The starting design was an 84-residue minibinder that laid the face of its β-sheet against a DUF3343 domain-containing protein from Lachnospiraceae.

Target sequence: MHQMDYYYILAFENTRDAMTALSLSREQIRALIMPIPSDISSGCGLALRFPDSTEEQILSFCQKLDFPCTLYKMVTAKVNGRRAVTKLFQQQHS

Starting design: MLSKELEEDLKEFEEEIDDDGDYLIFIFRKKDEYITLMFRIESEEEAEKKIKKYIKIARKYNLDLFVFLYLDGTIYSYEIPSKN

Folding the sequences together gives this model.
Amino acid sequence: MHQMDYYYILAFENTRDAMTALSLSREQIRALIMPIPSDISSGCGLALRFPDSTEEQILSFCQKLDFPCTLYKMVTAKVNGRRAVTKLFQQQHS
Amino acid sequence: MLSKELEEDLKEFEEEIDDDGDYLIFIFRKKDEYITLMFRIESEEEAEKKIKKYIKIARKYNLDLFVFLYLDGTIYSYEIPSKN
């Protein structure tokens, strides 16, 4: 049984965009608003986590957003107090 | 809309928090302006006291307030709209 677990974390530039994304998620994908993990550098202290969805479902949701945001895949296990983080997607607004 | 009086009422919140453990998030909104406060929570009683406090502040300044409480693996959300 494979036990490699990941968090999928969507980061934003500001609170307005985070709240907009949360609102859009309500009928599409389960999202939890949370403080951004310290492992991730961001312009906004809020993030969304997607606990019950596949990577493909999460990417599909992110692609519908029309403001800057960055999706991270973060290993849940800490090694020396840190979690490994991979950037999966970045939306640019222009 | 974000006055010095509001800033004084919120002054106690210069804590940085991480995603470890239970947390409580307040998001105040008026039009396109936002203030976010985040707290590490050690008990449900602490959360209830803070929620009551910040509902009063939101009403005092006629702000929309969104509250997100993560407690024991469950997230609870509350929306307290401004009067208008």
């Amino acid at each position: 049984m494979h036990q490699m677990d990941y968090y999928y974390i969507l980061a934003f530039e500001n609170t307005r965009d985070a709240m907009t994304a949360l609102s859009l998620s309500r009928e599409q994908i389960r999202a939890l608003i949370m403080p951004i993990p310290s492992d991730i550098s961001s312009g906004c202290g809020l993030a969304l986590r997607f606990p019950d969805s596949t990577e493909e479902q999460i990417l599909s949701f992110c692609q519908k957003l029309d403001f800057p945001c960055t999706l991270y895949k973060m290993v849940t296990a800490k090694v020396n107090g840190r979690r490994a983080v991979t950037k999966l997607f970045q939306q640019q607004h222009s | 809309m974000l006055s010095k009086e509001l800033e004084e009422d919120l002054k106690e919140f210069e804590e940085e928090i991480d995603d470890d453990g239970d947390y409580l998030i307040f998001i105040f909104r008026k039009k396109d302006e936002y203030i976010t406060l985040m707290f590490r929570i050690e008990s449900e009683e602490e959360a209830e006291k803070k929620i009551k406090k910040y509902i009063k502040i939101a009403r005092k300044y006629n702000l929309d307030l969104f509250v997100f409480l993560y407690l024991d693996g469950t997230i609870y959300s509350y929306e307290i709209p401004s009067k208008n």

The sheet covered a largely nonpolar patch formed by the target's helical Met19 and Leu22 and its strand residues Leu32 to Pro35 and Leu46. Alongside, an acidic binder loop reached the target's Ser38, Lys78 and Arg83. All structures and effects of sequence changes described here were computed, not measured. Each round was compared with the baseline, the best design up to that point.

The first round made Ile27Val and Ile75Tyr, and the modelled interface improved. The smaller Val27 kept the target's Met19 but let go of Thr15 and Leu46. Tyr75 stayed against the target's Leu32 and added a hydrogen bond to the Ile33 backbone, a plausible source of the gain, though neither substitution was tested alone. Both entered the baseline.

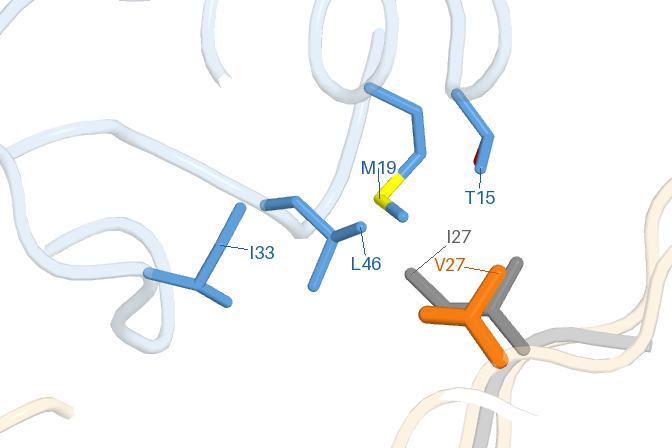
Ile27Val near the target's Thr15, Met19 and Leu46, with the old side chain gray, the new one orange and target residues blue. Only one of the repeated predictions is pictured each time, with dashes for its possible hydrogen bonds; the text counts only contacts that most of the models share.

With Val27Tyr and Met38Leu, predicted affinity was lower. Tyr27 reached the target's Thr15 as well as Met19, but the binder's Tyr34 lost Met19, perhaps crowded by the new ring. Branched Leu38 kept the target's Pro35 and Leu46 while losing Gly45. Both were dropped.

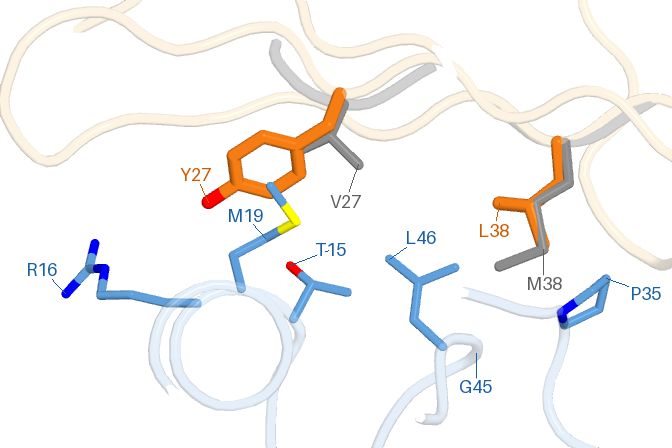
Met38Leu and Val27Tyr with the target's Thr15, Met19, Pro35, Gly45 and Leu46.

Asp18Trp and Ile25Tyr came next, and the modelled interface deteriorated. Where Asp18 had only grazed the target, tryptophan lay against its Tyr7, Met34, Pro35 and Pro37, and Tyr25 added a hydrogen bond to its Gly45 backbone. However, the binder's Ile17 and Asp19 lost their nonpolar contacts, suggesting that the added bulk displaced its neighbours.

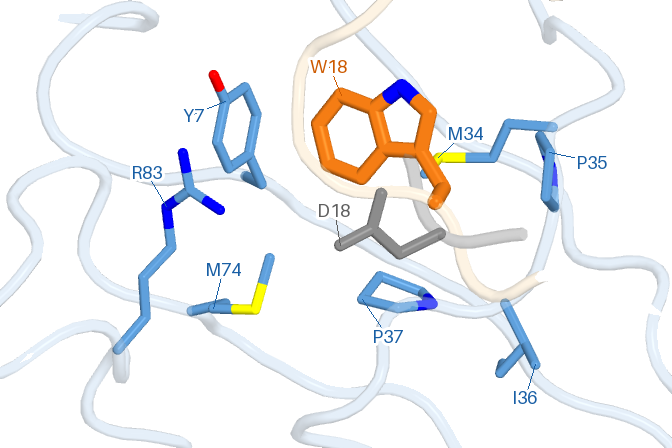
Asp18Trp beside the target's Tyr7, Met34, Pro35 and Pro37.

Pairing Asp32Gly with Phe68Leu lowered predicted affinity. Glycine exchanged a salt bridge to the target's Arg16 for a backbone hydrogen bond. The phenyl ring in the binder's third strand had spanned the target's Met19, Leu22 and Ile33, whereas leucine reached only Ile33. Either loss could have mattered.

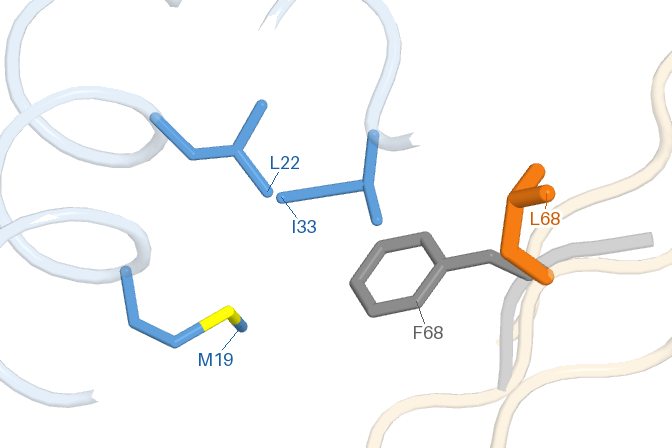
Phe68Leu facing the target's Met19, Leu22 and Ile33.

After Asp19Phe and Asp20Leu, predicted affinity was essentially unchanged. The binder's loop gave up salt bridges to the target's Arg83 and Lys78, but both new side chains met its Tyr7, and Phe19 also reached Met74. Nonpolar contact, and relief of a like-charge approach to the target's Asp39, may have offset the loss. The baseline kept its aspartates.

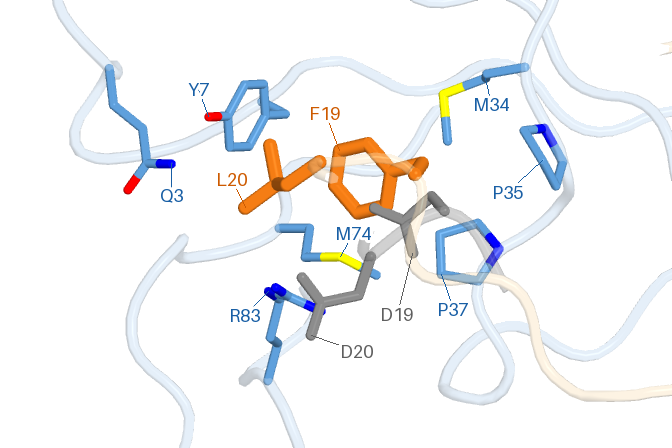
Asp19Phe and Asp20Leu near the target's Tyr7, Met34, Pro37, Met74 and Arg83.

Tyr23Leu was combined with Phe68Trp, and the modelled interface deteriorated sharply. Tyr23, in the binder's first strand, had covered the target's Ile33, Met34 and Pro35 and hydrogen-bonded to the Ile33 backbone; leucine retained only Pro35. Trp68 kept the partners of phenylalanine, so the contacts pointed toward position 23, although strain from the larger ring could not be excluded.

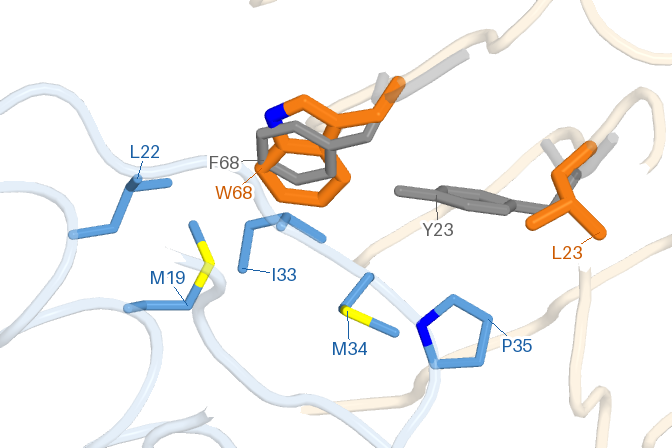
Phe68Trp and Tyr23Leu with the target's Met19, Leu22, Ile33, Met34 and Pro35.

Thr36Ile and Glu79Phe left the modelled interface about level. Isoleucine, branched like threonine but wholly nonpolar, kept the target's Leu46 and added Thr15. Glu79 had merely brushed the target's Arg26, and phenylalanine found no steady partner. Neither was retained.

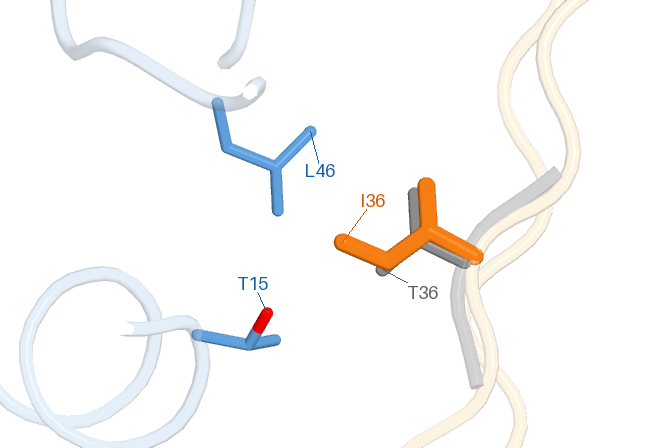
Thr36Ile next to the target's Thr15 and Leu46.

A round with Asp19Glu and Phe66Tyr made no appreciable difference to predicted affinity. Glutamate reproduced the contacts of aspartate, including the salt bridge to the target's Arg83, and Tyr66 rested on the target's Met19 as phenylalanine had. These conservative substitutions were not carried forward.

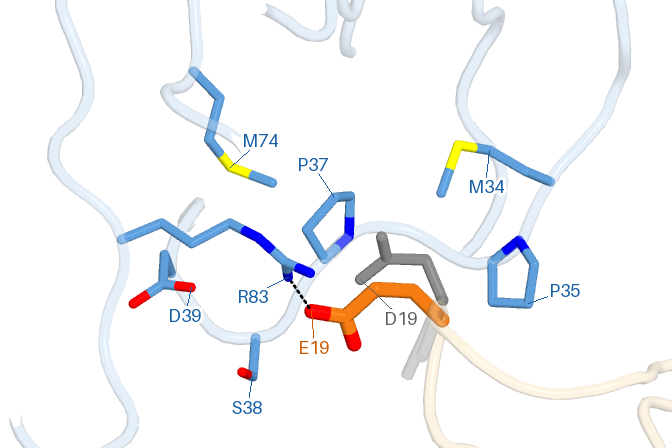
Asp19Glu among the target's Met34, Pro37, Asp39 and Arg83.

When Phe66Leu accompanied Tyr75Phe, predicted affinity fell. Leu66 still touched the target's Met19, but Phe75, lacking a hydroxyl, lost the hydrogen bond to the target's Ile33 backbone. The binder's Tyr34 and Met38 also slipped off the target's Met19 and Leu46, respectively. The result fitted a useful role for that hydroxyl without isolating it.

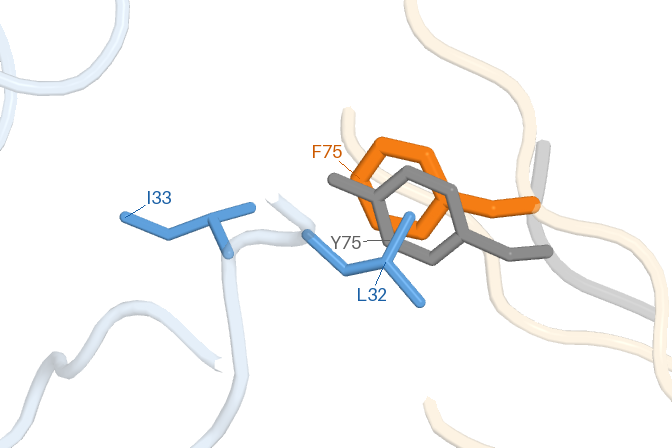
Tyr75Phe beside the target's Leu32 and Ile33.

Phe68Met and Tyr75Arg followed, and predicted affinity was far lower. The variant could not be placed reliably on the target, so its contacts were unknown. Replacing rigid rings with flexible chains, one of them charged, probably suited the nonpolar surface around the target's Leu32 and Ile33 poorly.

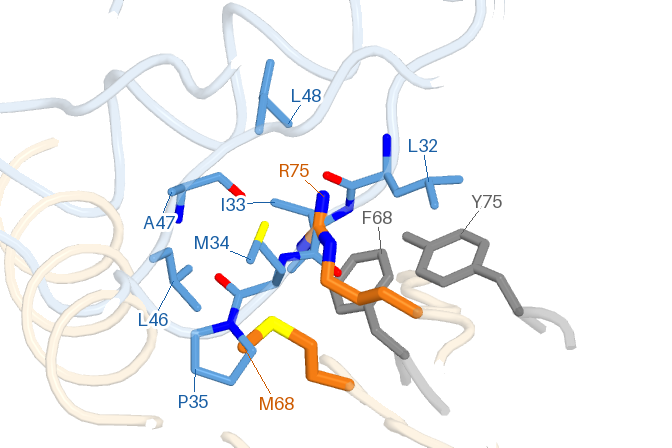
Phe68Met and Tyr75Arg near the target's Leu32 to Pro35, with the variant laid onto the earlier design's pose.

With Ile25Trp and Phe68Val, the modelled interface deteriorated severely. The binder shifted: Val68 lay against the target's Met34 and Pro35, having left Met19, Leu22 and Ile33, while Trp25 spread onto Ile33. The binder's Asp20 lost its salt bridge and Tyr23 its hydrogen bond. Enlarging one side chain while shrinking another apparently changed how the sheet could sit.

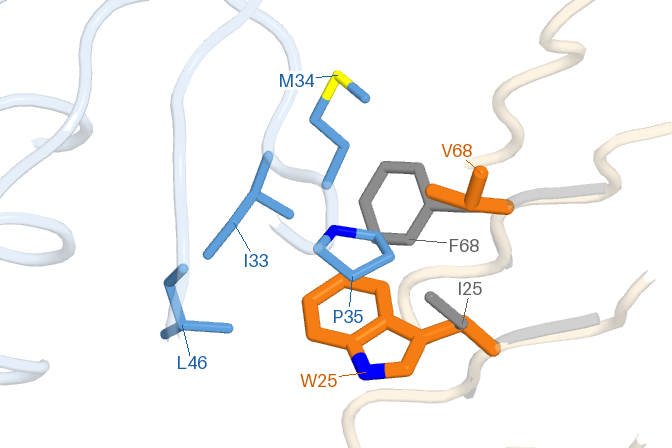
Ile25Trp and Phe68Val with the target's Ile33, Met34, Pro35 and Leu46, the old binder laid onto the new pose.

Lys11Asp together with Tyr23Trp raised predicted affinity. Binder position 11 had no steady target contact before or after. Trp23 gave up the target's Ile33, hydrogen bond included, but stayed on Met34 and Pro35, where a broad ring may fit well. Elsewhere, the binder's Glu16 met the target's Gly45, Thr36 hydrogen-bonded to Thr15, and Glu79 formed a salt bridge with Arg26. The credit could not be divided, and both substitutions joined the baseline.

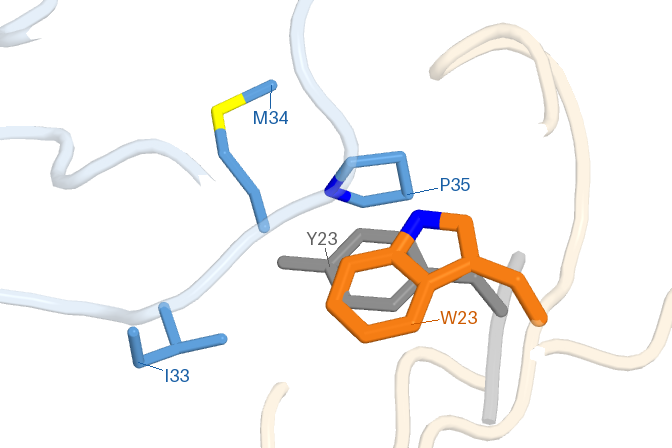
Tyr23Trp over the target's Ile33, Met34 and Pro35.

On this baseline, Phe68Met and Tyr75Phe gave much lower predicted affinity. Met68 reached the target's Ile33 but neither Met19 nor Leu22. Phe75 preserved the nonpolar contacts of tyrosine without its hydrogen bond to the target's Ile33 backbone. Weakening the hold on helix and strand together may explain the size of the drop.

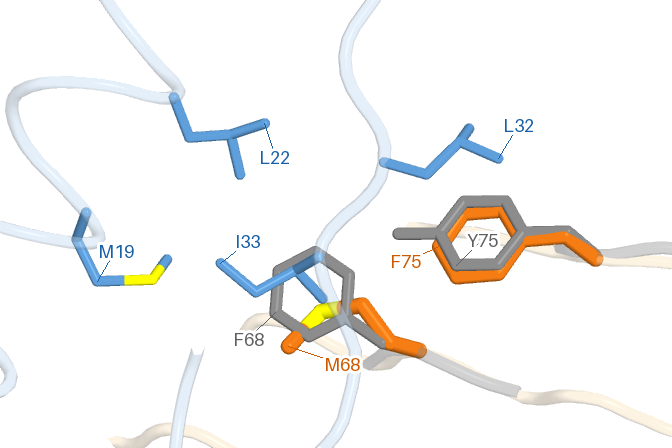
Tyr75Phe and Phe68Met with the target's Met19, Leu22, Leu32 and Ile33.

Val27Lys and Thr36Ser were then introduced, and the modelled interface deteriorated drastically, leaving no dependable binding arrangement. Lysine put a charge where valine had met the target's Met19, which was probably costly to bury. Serine lacked the methyl group of threonine, which had lain by the target's Leu46.

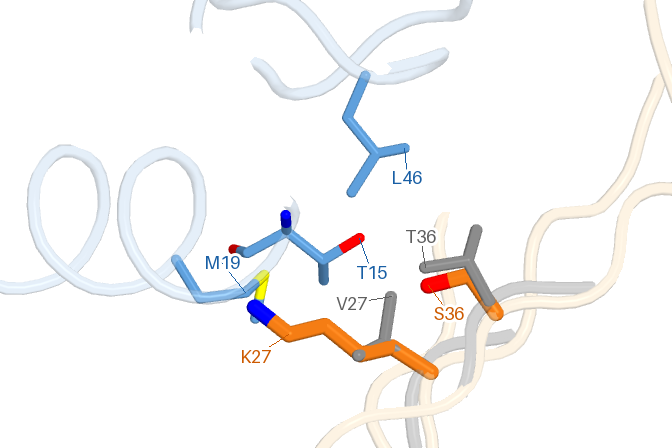
Val27Lys and Thr36Ser near the target's Thr15, Met19 and Leu46, with the variant laid onto the earlier design's pose.

Predicted affinity with Asp32Gly and Phe66Tyr held roughly steady, and the baseline stood. Binder position 32 now only skimmed the target's Arg16 in either form, while Tyr66 again kept the target's Met19. This hinted that Phe68Leu had caused the earlier loss when paired with Asp32Gly, though Asp32 had then held a salt bridge.

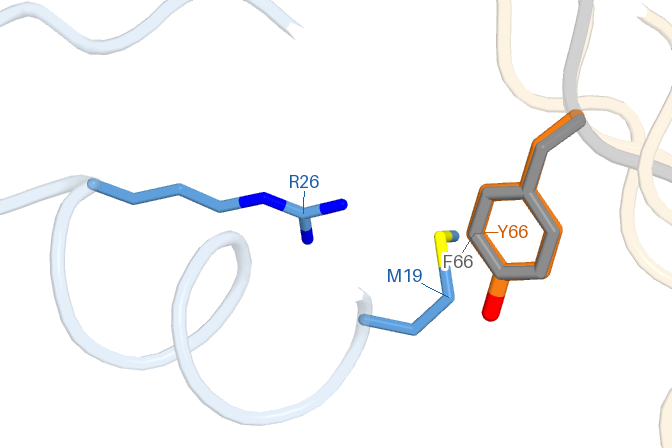
Phe66Tyr near the target's Met19 and Arg26.

Under Glu15Arg and Asp18Leu, the modelled interface deteriorated. Neither new side chain engaged the target steadily. Leucine could not replace the hydrogen bond from Asp18 to the target's Ser38, and the binder's Glu16 and Asp19 lost their nonpolar contacts, suggesting a less well seated loop.

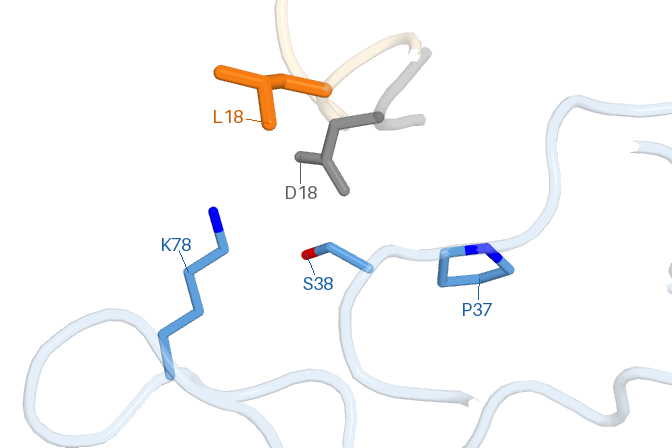
Asp18Leu near the target's Pro37, Ser38 and Lys78.

Asp19Glu combined with Phe68Leu yielded lower predicted affinity. Glu19 kept the contacts of aspartate and added the target's Pro35, while Leu68 once more lost the target's Met19 and Leu22. Since Asp19Glu had been tolerated in an earlier pair, the missing ring was the likelier cause.

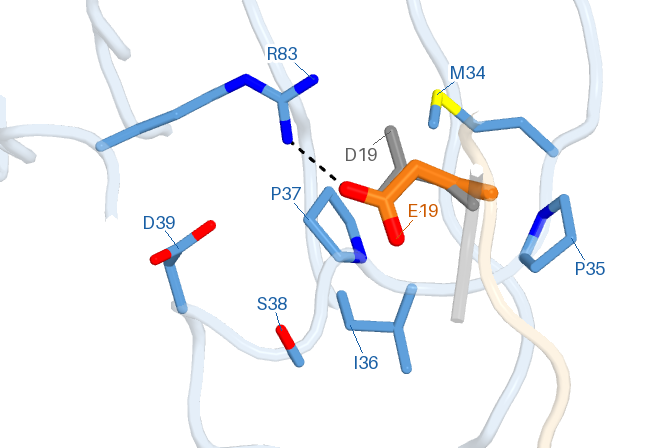
Asp19Glu with the target's Met34, Pro35, Pro37, Asp39 and Arg83.

The best design carried Lys11Asp, Tyr23Trp, Ile27Val and Ile75Tyr. Its interface was modelled with confidence, and its predicted affinity was higher than that of the starting design.

Final design: MLSKELEEDLDEFEEEIDDDGDWLIFVFRKKDEYITLMFRIESEEEAEKKIKKYIKIARKYNLDLFVFLYLDGTYYSYEIPSKN

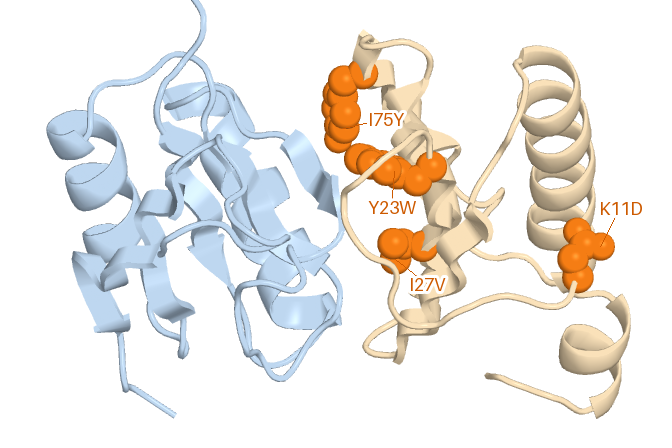
The final complex, with the target pale blue, the binder pale orange and side chains that differ from the start as orange spheres.

On this target, the predictions favored a closely fitted nonpolar sheet with polar contacts around it. They favored phenylalanine at binder position 68, spanning the target's Met19, Leu22 and Ile33; every variant that replaced it fared worse, although each carried a second substitution. Tyrosine suited position 75, where it could hydrogen-bond to the target's Ile33 backbone, and a large aromatic suited position 23, over Met34 and Pro35. Compact nonpolar side chains were preferred at binder positions 25 and 27, and either phenylalanine or tyrosine served at 66. In the binder's loop, Asp18 by the target's Ser38 appeared worth keeping, while positions 19 and 20 accepted an acidic or a nonpolar pair. The predictions disfavored combinations that put large rings at 25 or 27, shrank the aromatics at 23 or 68, removed the hydroxyl at 75, or brought charge onto the nonpolar patch.